The target was the CI repressor from Enterobacterales.

Target sequence: MNFGTGAKAAIERLVEAYGFKNRQALCDHLGVSKSTLANRYMRDSFPADWVIQAALETGVSLRWLATGEGPKFDDARNDVIAIPRQKLIDGKLYDSNYYMFDKAFLSDGLKDPVVILDGDITYIADRQFDEVVDGKWLVEIEGQTSIRDLARIPVEKIRVIGGSVDFDCFISDIIFIAKIIKLTISA

Starting binder sequence: SYFKKLVKKMNKENAKKLIKKAKEMQKIVFDRYKKNKDDELSDKLADQLLELRDMIAEAKEKL

A model of the two together, with the target as the first chain:
């Protein structure tokens, strides 16, 4: 075990713990530049802050992340789930890797969860749902994908709220993609 | 700076979990520091202990 000189190995374990393909994906997740990560990697400067964050976010053992020793997961490793992540930009969804979440942060009963990034807001949604109910939804209307508040009104109609203007339409006019379960606002 | 931004985004519950994990890291580093005989590695481990102390203090400001 080599804490003082083990930064290269720790960074490689971070990439593995998050399930990323490469160090660039780690940079994207952490919100650090490629040069920042390369500098730590080349100087062998141990990234304690990234390791601690990863242990919290992934549920991977802190000891394993820091040292490579011991089991990769502690007793509660089945508490972690991989959730696909997508970006919503100008009415379109783009695949954007995934998050590993502690199940304790998620609502019970999620069947097909997805994370949607829409500007400064992060949503957790479920792509498997039984019926359309009032609430916040990821929808496609006339080829444009957006997150809208929906309220059912009589005779198979829906009031769509959250755009430049509110409007009513038939349920059949809307493609329902996912029910929004939670949201988090970046400060 | 990186750690400060991370803590700023956290609620109090998550900040407590972060502090707990940082203290676990301190124990791991301190155990290595006590057993280590290499002077250069000892200096690096001592620096890491100081960085962890600063990280914990910063996270406690969230509470």
């Amino acid at each position: 075990m080599n804490f003082g000189t083990g930064a290269k190995a720790a960074i490689e374990r971070l990439v593995e713990a998050y399930g990323f393909k490469n160090r660039q994906a780690l940079c994207d997740h952490l919100g650090v530049s490629k040069s920042t990560l390369a500098n730590r990697y080349m100087r062998d400067s141990f990234p304690a802050d990234w390791v601690i964050q990863a242990a919290l976010e992934t549920g991977v053992s802190l000891r394993w992340l820091a040292t490579g020793e011991g089991p990769k997961f502690d007793d509660a490793r089945n508490d972690v789930i991989a959730i696909p992540r997508q970006k919503l930009i100008d009415g379109k969804l783009y695949d954007s890797n995934y998050y590993m979440f502690d199940k304790a942060f998620l609502s019970d009963g999620l069947k097909d969860p997805v994370v949607i990034l829409d500007g400064d807001i992060t949503y957790i949604a479920d792509r498997q749902f039984d019926e359309v109910v009032d609430g916040k939804w990821l929808v496609e209307i006339e080829g444009q994908t957006s997150i809208r508040d929906l309220a059912r009104i009589p005779v198979e109609k829906i009031r769509v709220i959250g755009g430049s203007v509110d409007f009513d339409c038939f349920i059949s006019d809307i493609i329902f993609i996912a029910k929004i379960i939670k949201l988090t606002i970046s400060a | 700076s990186y750690f400060k931004k991370l803590v700023k985004k956290m609620n109090k519950e998550n900040a407590k979990k972060l502090i707990k994990k940082a203290k676990e890291m301190q124990k791991i580093v301190f155990d290595r520091y006590k057993k280590n005989k290499d002077d250069e590695l000892s200096d690096k481990l001592a620096d890491q202990l100081l960085e962890l102390r600063d990280m914990i203090a910063e996270a406690k400001e969230k509470l």

All structures and binding effects described here were inferred by computation, and none was observed in an experiment.

The first mutant carried I28W in the binder's second helix, and its predicted binding was severely impaired. Ile28 had rested against the target's Phe3, Leu62 and Arg63, whereas the tryptophan version could not be placed on the target with confidence. A space that suited a compact, branched side chain probably had no room for a double ring.

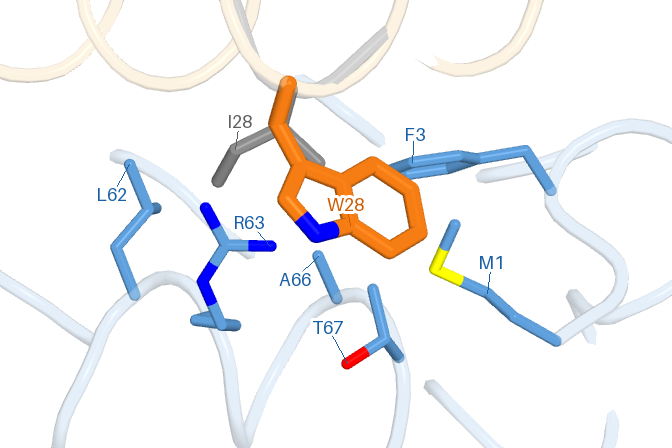
I28W is laid onto the parent's pose near target Phe3, Leu62 and Arg63, with the old side chain gray, the new one orange and target residues blue. Throughout, dashed lines are the polar contacts of just the one model drawn; a bond that most other predictions lack is treated as absent in the text.

Predicted binding by the E24R mutant trailed far behind that of the parent sequence. Glu24, in the second helix, had only grazed the target's Leu62, yet with arginine no reliable complex emerged. So light a contact did not explain the loss, although reversing a charge can affect the binder's own helices as well as its partner.

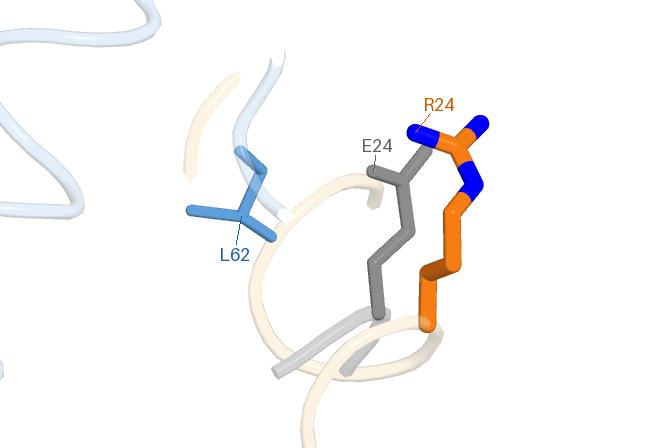
E24R is laid onto the parent's pose beside target Leu62.

With Q48M in the third helix, the binder was expected to hold the target far less tightly than the parent sequence did. Gln48 had brushed the target's Phe46 and Ala48. Methionine instead lay against target Ala55, Leu56 and Leu62, with the binder in a different pose. Those new hydrophobic contacts therefore belonged to another arrangement and were not additions to the original interface.

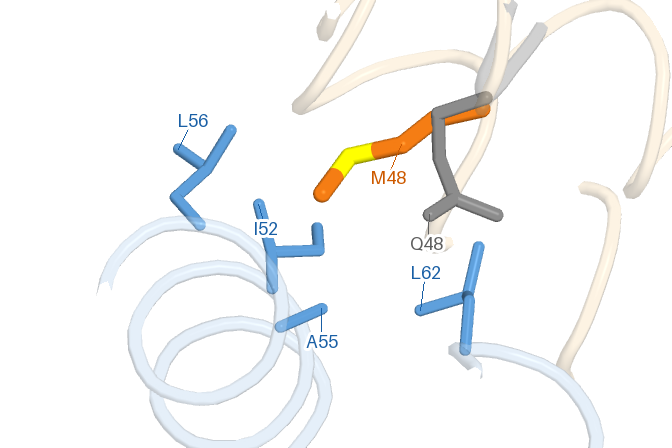
Q48M is shown near target Ile52, Ala55, Leu56 and Leu62, with the parent laid onto the new pose.

Benchmarked against the parent sequence, the mutant combining N14E, L41F and K44S ranked lower for predicted binding. The binder's Asn14, in the second helix, had skimmed target Phe105, and glutamate made no lasting contact. In the third helix, Phe41 settled against target Asn2 and Thr5, where leucine had only lightly met Asn2 and Gly4. Ser44 gave up lysine's contacts with target Gly4 and Thr5, and binder Ile28 lost target Phe3. The losses may have outweighed the ring's gain, but no single mutation could be blamed.

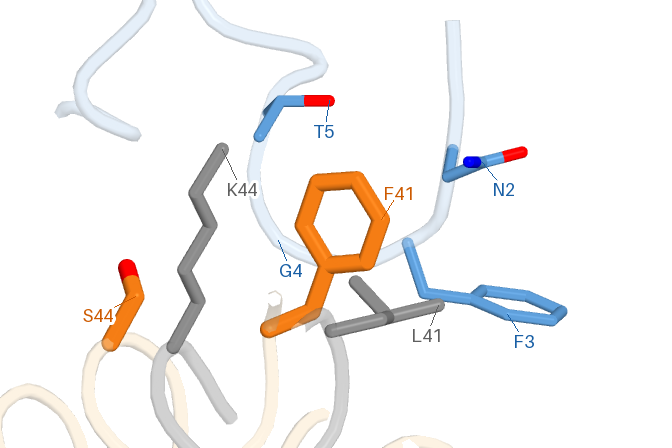
L41F and K44S are shown beside target Asn2, Phe3, Gly4 and Thr5.

Binding was predicted to be impaired in the mutant carrying Y2N, L6M and R32E. Tyr2, in the binder's first helix, had lain against target Leu30, Val32, Asp49 and Trp50 and hydrogen-bonded to Gln53. Asparagine merely brushed Gly31, Val32 and Trp50. Nearby Met6 kept leucine's contact with target Gln53, and Glu32 in the second helix kept arginine's with target Met1 and Phe3, while binder Leu18 lost target Ile52. Removal of the tyrosine ring was the likeliest cause, though it was not tested alone here.

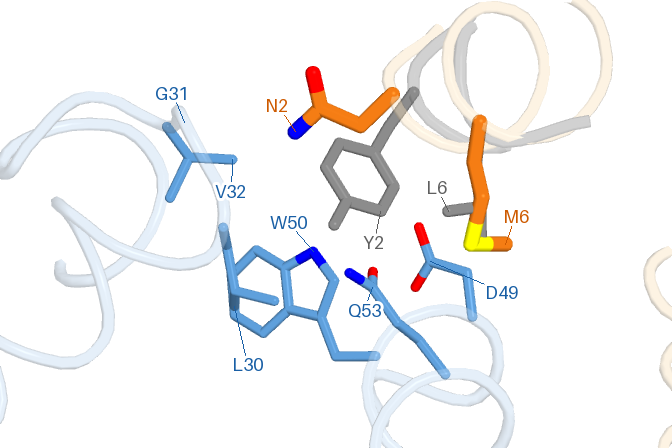
Y2N and L6M are shown among target Leu30, Val32, Asp49, Trp50 and Gln53.

Modelled binding by the K21F mutant fell short of that of the parent sequence. Lys21, in the second helix, had leaned on target Ala55 and Leu56. Phenylalanine added Ile52 and Leu62, and binder Lys17 reached target Leu56. However, binder Leu18 lost target Ile52, and binder Ile28 and Val29 both lost target Phe3. The ring seemed to improve its own surroundings at the expense of the fit along the rest of the helix.

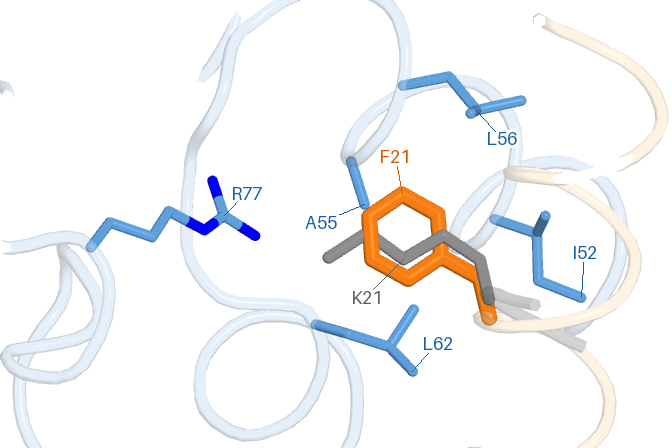
K21F is shown with target Ile52, Ala55, Leu56 and Leu62.

The mutant with L18M, K44L and M55R was predicted to bind far less tightly than the parent sequence. Leu18 in the second helix had touched target Ile52 and Leu56, while Lys44 and Met55 in the third had touched the Gly4–Thr5 loop and Asp49, respectively. Arginine near an aspartate might have looked attractive, but no dependable pose remained, and the effects of the mutations could not be separated.

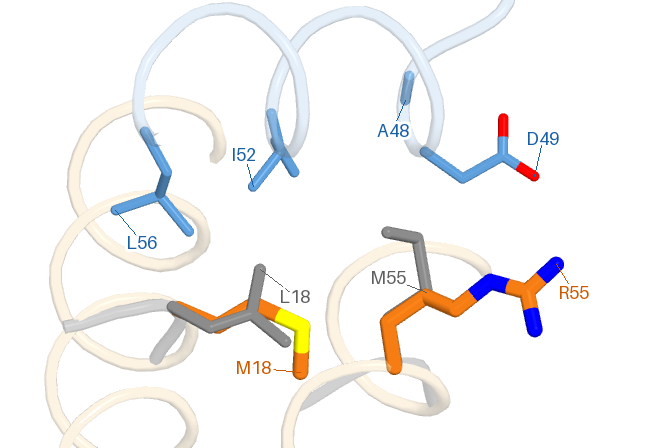
L18M and M55R are laid onto the parent's pose near target Ala48, Asp49, Ile52 and Leu56.

Set against the parent sequence, the V29I, L41V and K44R mutant ranked far lower for computed binding. Val29, in the second helix, had met target Phe3, but isoleucine only grazed target Ala48, and neither Val41 nor Arg44 in the third helix held a stable contact. The pose shifted, bringing binder Met25 to target Ala48 and binder Ile28 to target Ala66. Binder Ile28 and Leu45 lost target Phe3, and binder Leu18 lost target Ile52. Together, these conservative substitutions apparently undid the cluster around the target's Phe3.

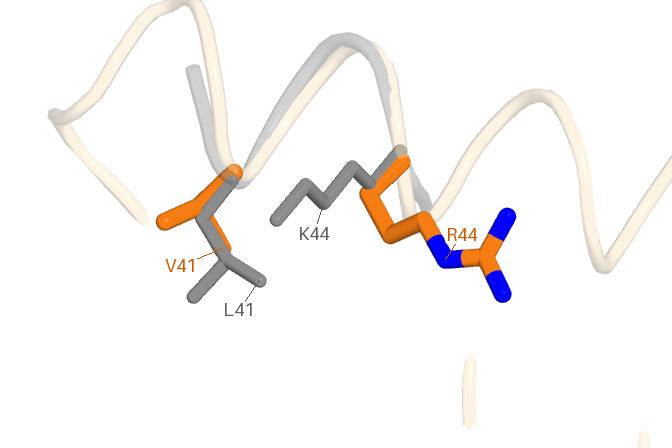
K44R and L41V are shown with the parent laid onto the new pose and no target residue close enough to be drawn.

For binding, the A22F mutant was predicted to be badly impaired. Ala22, in the second helix, had made only glancing contact with target Ile52, and phenylalanine left the complex without a credible pose. A light contact need not mean spare room, and alanine may have been about all that fitted here.

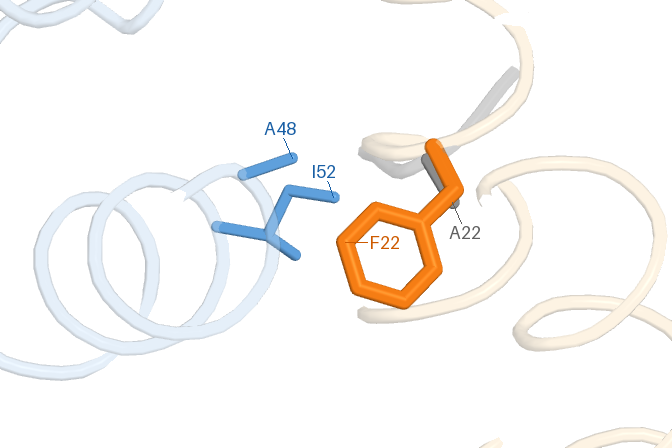
A22F is laid onto the parent's pose beside target Ala48 and Ile52.

Expected binding by the A22D mutant also lagged far behind that of the parent sequence. Aspartate replaced the methyl group near target Ile52 with a charged group, and again no trustworthy placement was found. Burying a carboxylate beside a hydrocarbon is costly. Together with the phenylalanine result, this suggested that the position needed something both small and nonpolar.

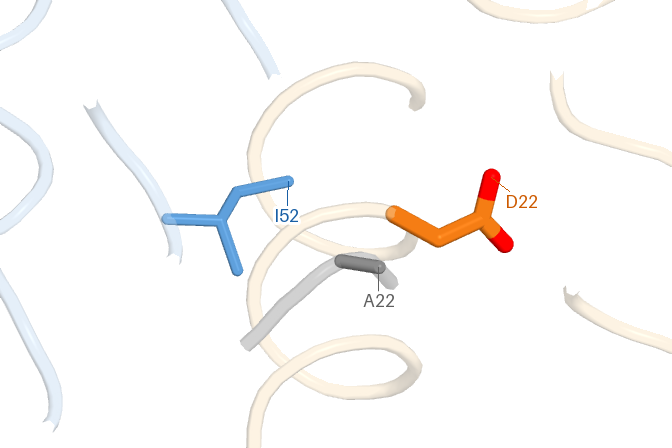
A22D is laid onto the parent's pose beside target Ile52.

The R32A mutant was predicted to bind more tightly than the parent sequence. Ala32, in the second helix, retained arginine's contacts with target Met1 and Phe3, and binder Lys17 gained one with target Leu56. The long, charged side chain was apparently unnecessary beside these hydrophobic residues, and trimming it may have let the helix settle better. This mutant became the parent sequence.

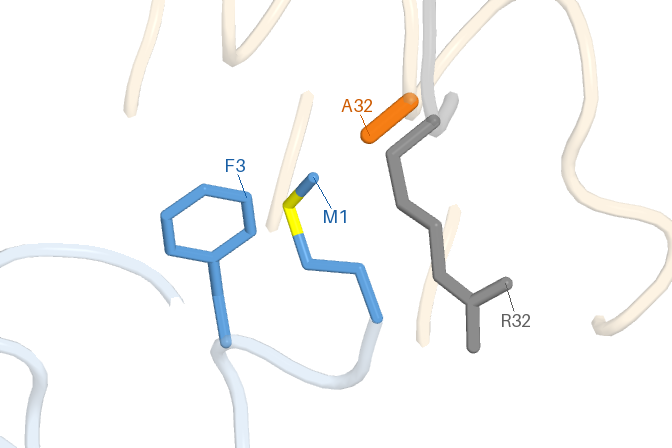
R32A is shown beside target Met1 and Phe3.

Compared with this new parent sequence, the Y2D mutant ranked much lower for predicted binding. Tyr2 had covered target Leu30, Val32, Asp49, Trp50 and Gln53, with hydrogen bonds to Gln53 and the Leu30 backbone. Aspartate kept only Val32, while binder Lys17 lost target Leu56 and binder Leu18 lost target Ile52. As with asparagine earlier, a short side chain probably could not span this patch, and a negative charge near target Asp49 may have added to the cost.

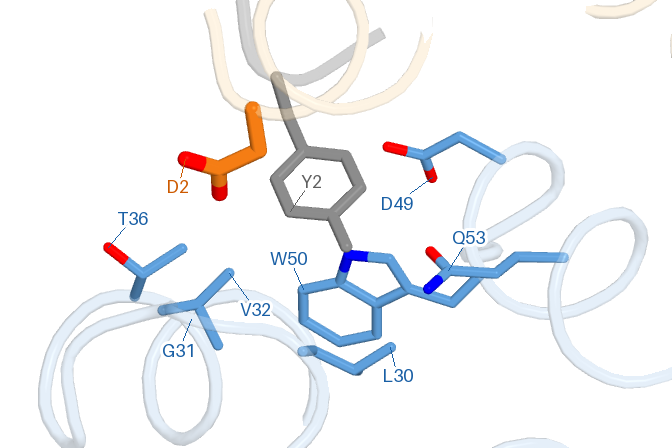
Y2D is shown among target Leu30, Val32, Asp49, Trp50 and Gln53.

Binding in the F3L mutant was computed to be greatly impaired. The binder's own Phe3, in the first helix, had rested on target Asp49, and the leucine version had no convincing pose. That contact alone hardly accounted for the loss. The ring's size or flat shape may have mattered, perhaps also in bracing the binder's helices.

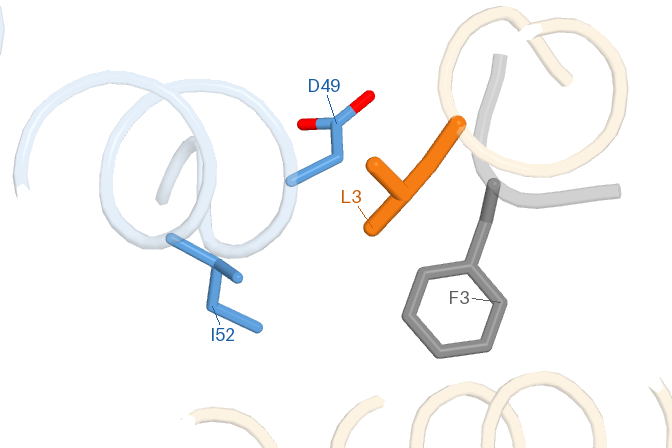
F3L is shown near target Asp49 and Ile52.

Predicted binding by the Y2A, L6R and K44R mutant fell far below that of the parent sequence. Ala2 gave up tyrosine's extensive contacts and just reached target Gly31. Arg6 exchanged leucine's contact with target Gln53 for a salt bridge to Glu57, and Arg44 only skimmed target Gly4 and Asp44, where lysine had sat against Gly4. Binder Gln48 gained a hydrogen bond to the target's Phe46 backbone and binder Met55 reached target Ile52, but binder Lys17 and Leu18 lost target Leu56 and Ile52, respectively. The new polar bonds did not rescue this combination, consistent with the earlier replacements of Tyr2.

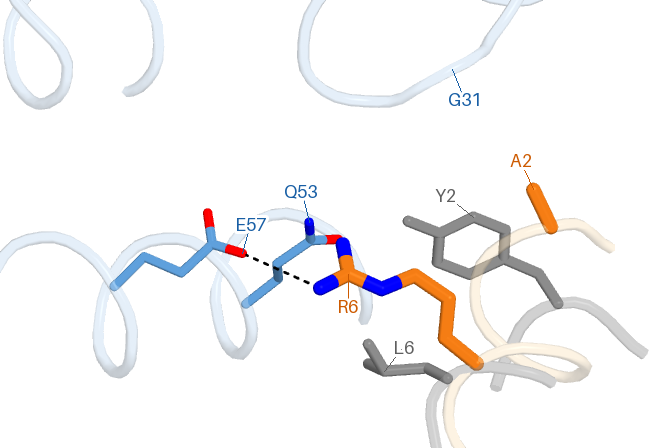
Y2A and L6R are shown near target Gly31, Gln53 and Glu57, with the parent laid onto the new pose.

The mutant combining L18F, L41E and Q48L was expected to bind more tightly than the parent sequence. In the second helix, Phe18 kept leucine's contacts with target Ile52 and Leu56. In the third, Glu41 lay against target Asn2 and hydrogen-bonded to the Gly4 backbone, where leucine had only brushed the loop. Leu48 nestled against target Phe3 and Phe46, whereas glutamine had grazed Phe46 and Ala48. Binder Lys21 gained target Ile52 and Leu62, although binder Tyr2 lost its hydrogen bond to target Gln53 and binder Lys17 lost target Leu56.

A polar group at exposed backbone and a hydrophobic one between aromatic rings both made chemical sense, but credit could not be assigned to any one mutation. Since methionine at binder position 48 had fared poorly, hydrophobicity alone was probably not enough there. All three mutations were carried into the new parent sequence.

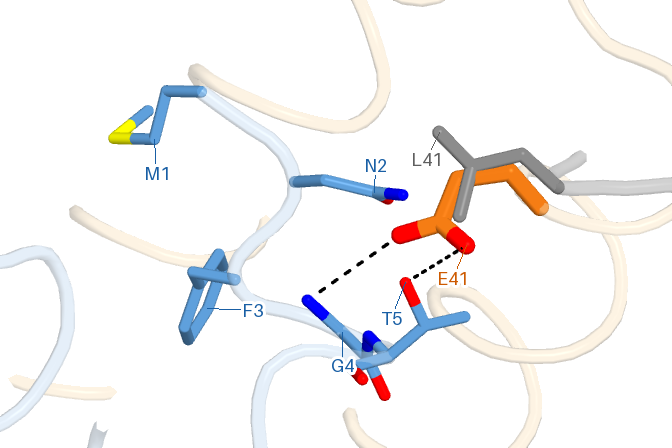
L41E is shown beside target Met1, Asn2, Phe3, Gly4 and Thr5.

Benchmarked against that parent sequence, the F3T mutant ranked lower for modelled binding. Threonine preserved the first helix's contact with target Asp49 and added a hydrogen bond to it. Neighbouring binder Tyr2 gained a hydrogen bond to the target's Leu30 backbone but lost Asp49. As with leucine, a smaller side chain seemed unable to stand in for the ring, even with extra hydrogen bonding.

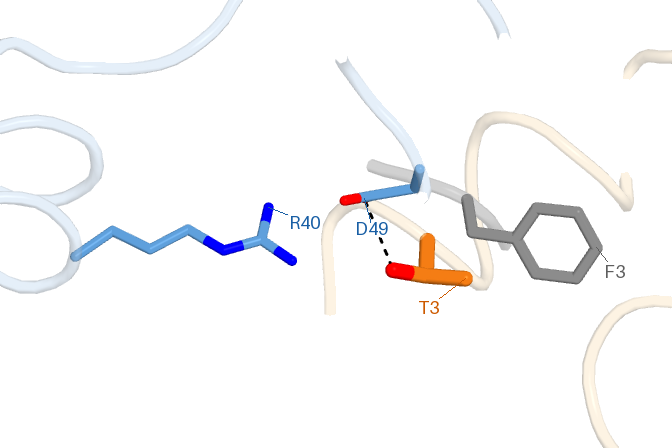
F3T is shown near target Arg40 and Asp49.

The E24N mutant was predicted to be severely impaired in binding. Glu24, in the second helix, now lay against target Leu62 and close to the like-charged Asp74. Removing its charge might have relieved repulsion, but the asparagine version could not be positioned reliably. Since arginine had also fared badly, glutamate may have served the binder's own structure, though the contacts did not establish why it mattered.

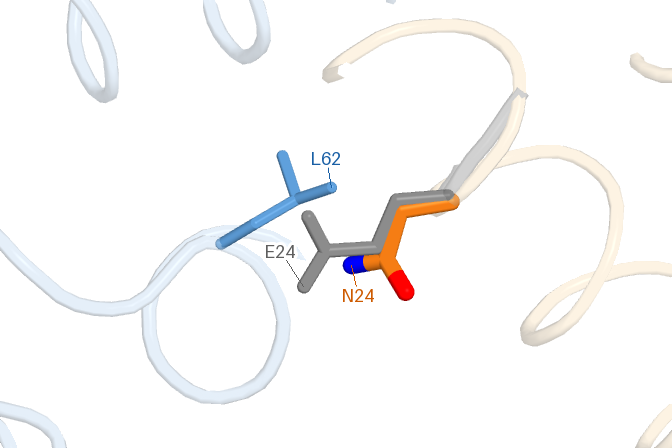
E24N is laid onto the parent's pose beside target Leu62.

Computed binding by the E41F mutant trailed that of the parent sequence by a wide margin. Glu41, in the third helix, had touched target Asn2 and hydrogen-bonded to the Gly4 backbone, and with phenylalanine no well-defined complex remained. A phenyl ring cannot make that bond. It had reached this loop in an earlier, also weaker, mutant, so the result suggested a preference for a polar partner more than a simple lack of room.

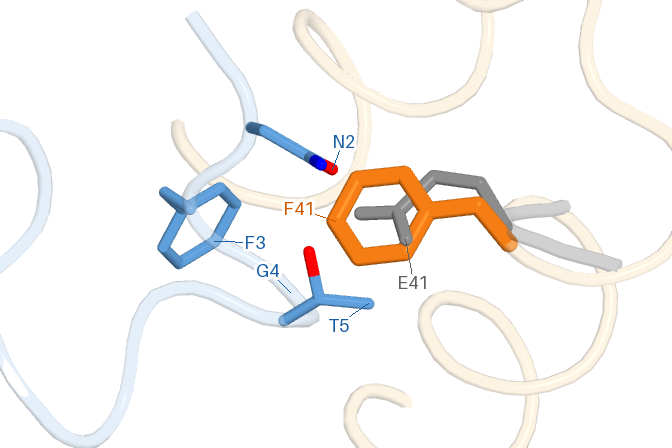
E41F is laid onto the parent's pose beside target Asn2, Phe3, Gly4 and Thr5.

The best design overall carried L18F, R32A, L41E and Q48L. Its predicted binding was far better than that of the starting binder, and its interface was modelled with confidence.

Final binder sequence: SYFKKLVKKMNKENAKKFIKKAKEMQKIVFDAYKKNKDDEESDKLADLLLELRDMIAEAKEKL

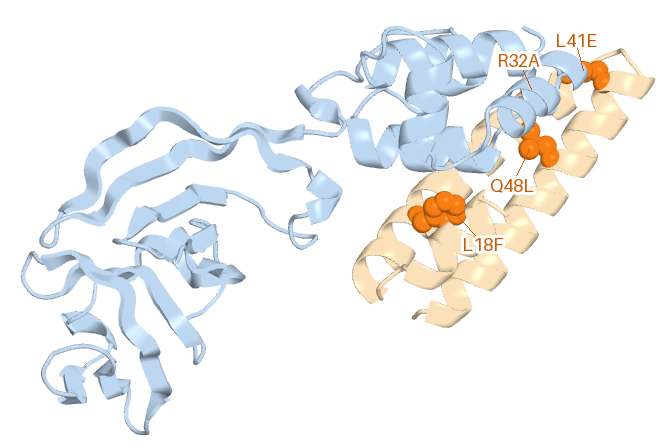
The whole final complex is shown with the target pale blue, the binder pale orange and the side chains that differ from the start as orange spheres.

Taken together, the predictions favored aromatic rings on the binder's first helix: Tyr2 across target Leu30, Val32, Asp49 and Trp50, and Phe3 against target Asp49. Binder Leu6 and Met55 bordered this patch at target Gln53 and Asp49, though neither was varied alone.

Along the second helix, they favored a close, largely hydrophobic fit. Binder Phe18 and the long stem of Lys21 covered target Ile52 and Leu56, while binder Met25, which was never mutated, spanned target Phe46, Val51, Ile52, Leu62 and Ala66. Binder position 22 preferred tiny, nonpolar alanine, and position 24 preferred glutamate despite the nearby target Asp74. The target's Phe3 was best served by small or medium aliphatic side chains, supplied by binder Ile28, Val29, Ala32, Leu45 and Leu48, and the adjacent Gly4 backbone by a hydrogen-bond acceptor such as binder Glu41.

The predictions argued against bulky rings at binder positions 21, 22, 28 and 41, a negative charge at 22, methionine at 48, and giving up the rings at 2 and 3 or the glutamate at 24. They also disfavored gaining a local contact at the cost of the binder's hold on target Phe3 and Ile52.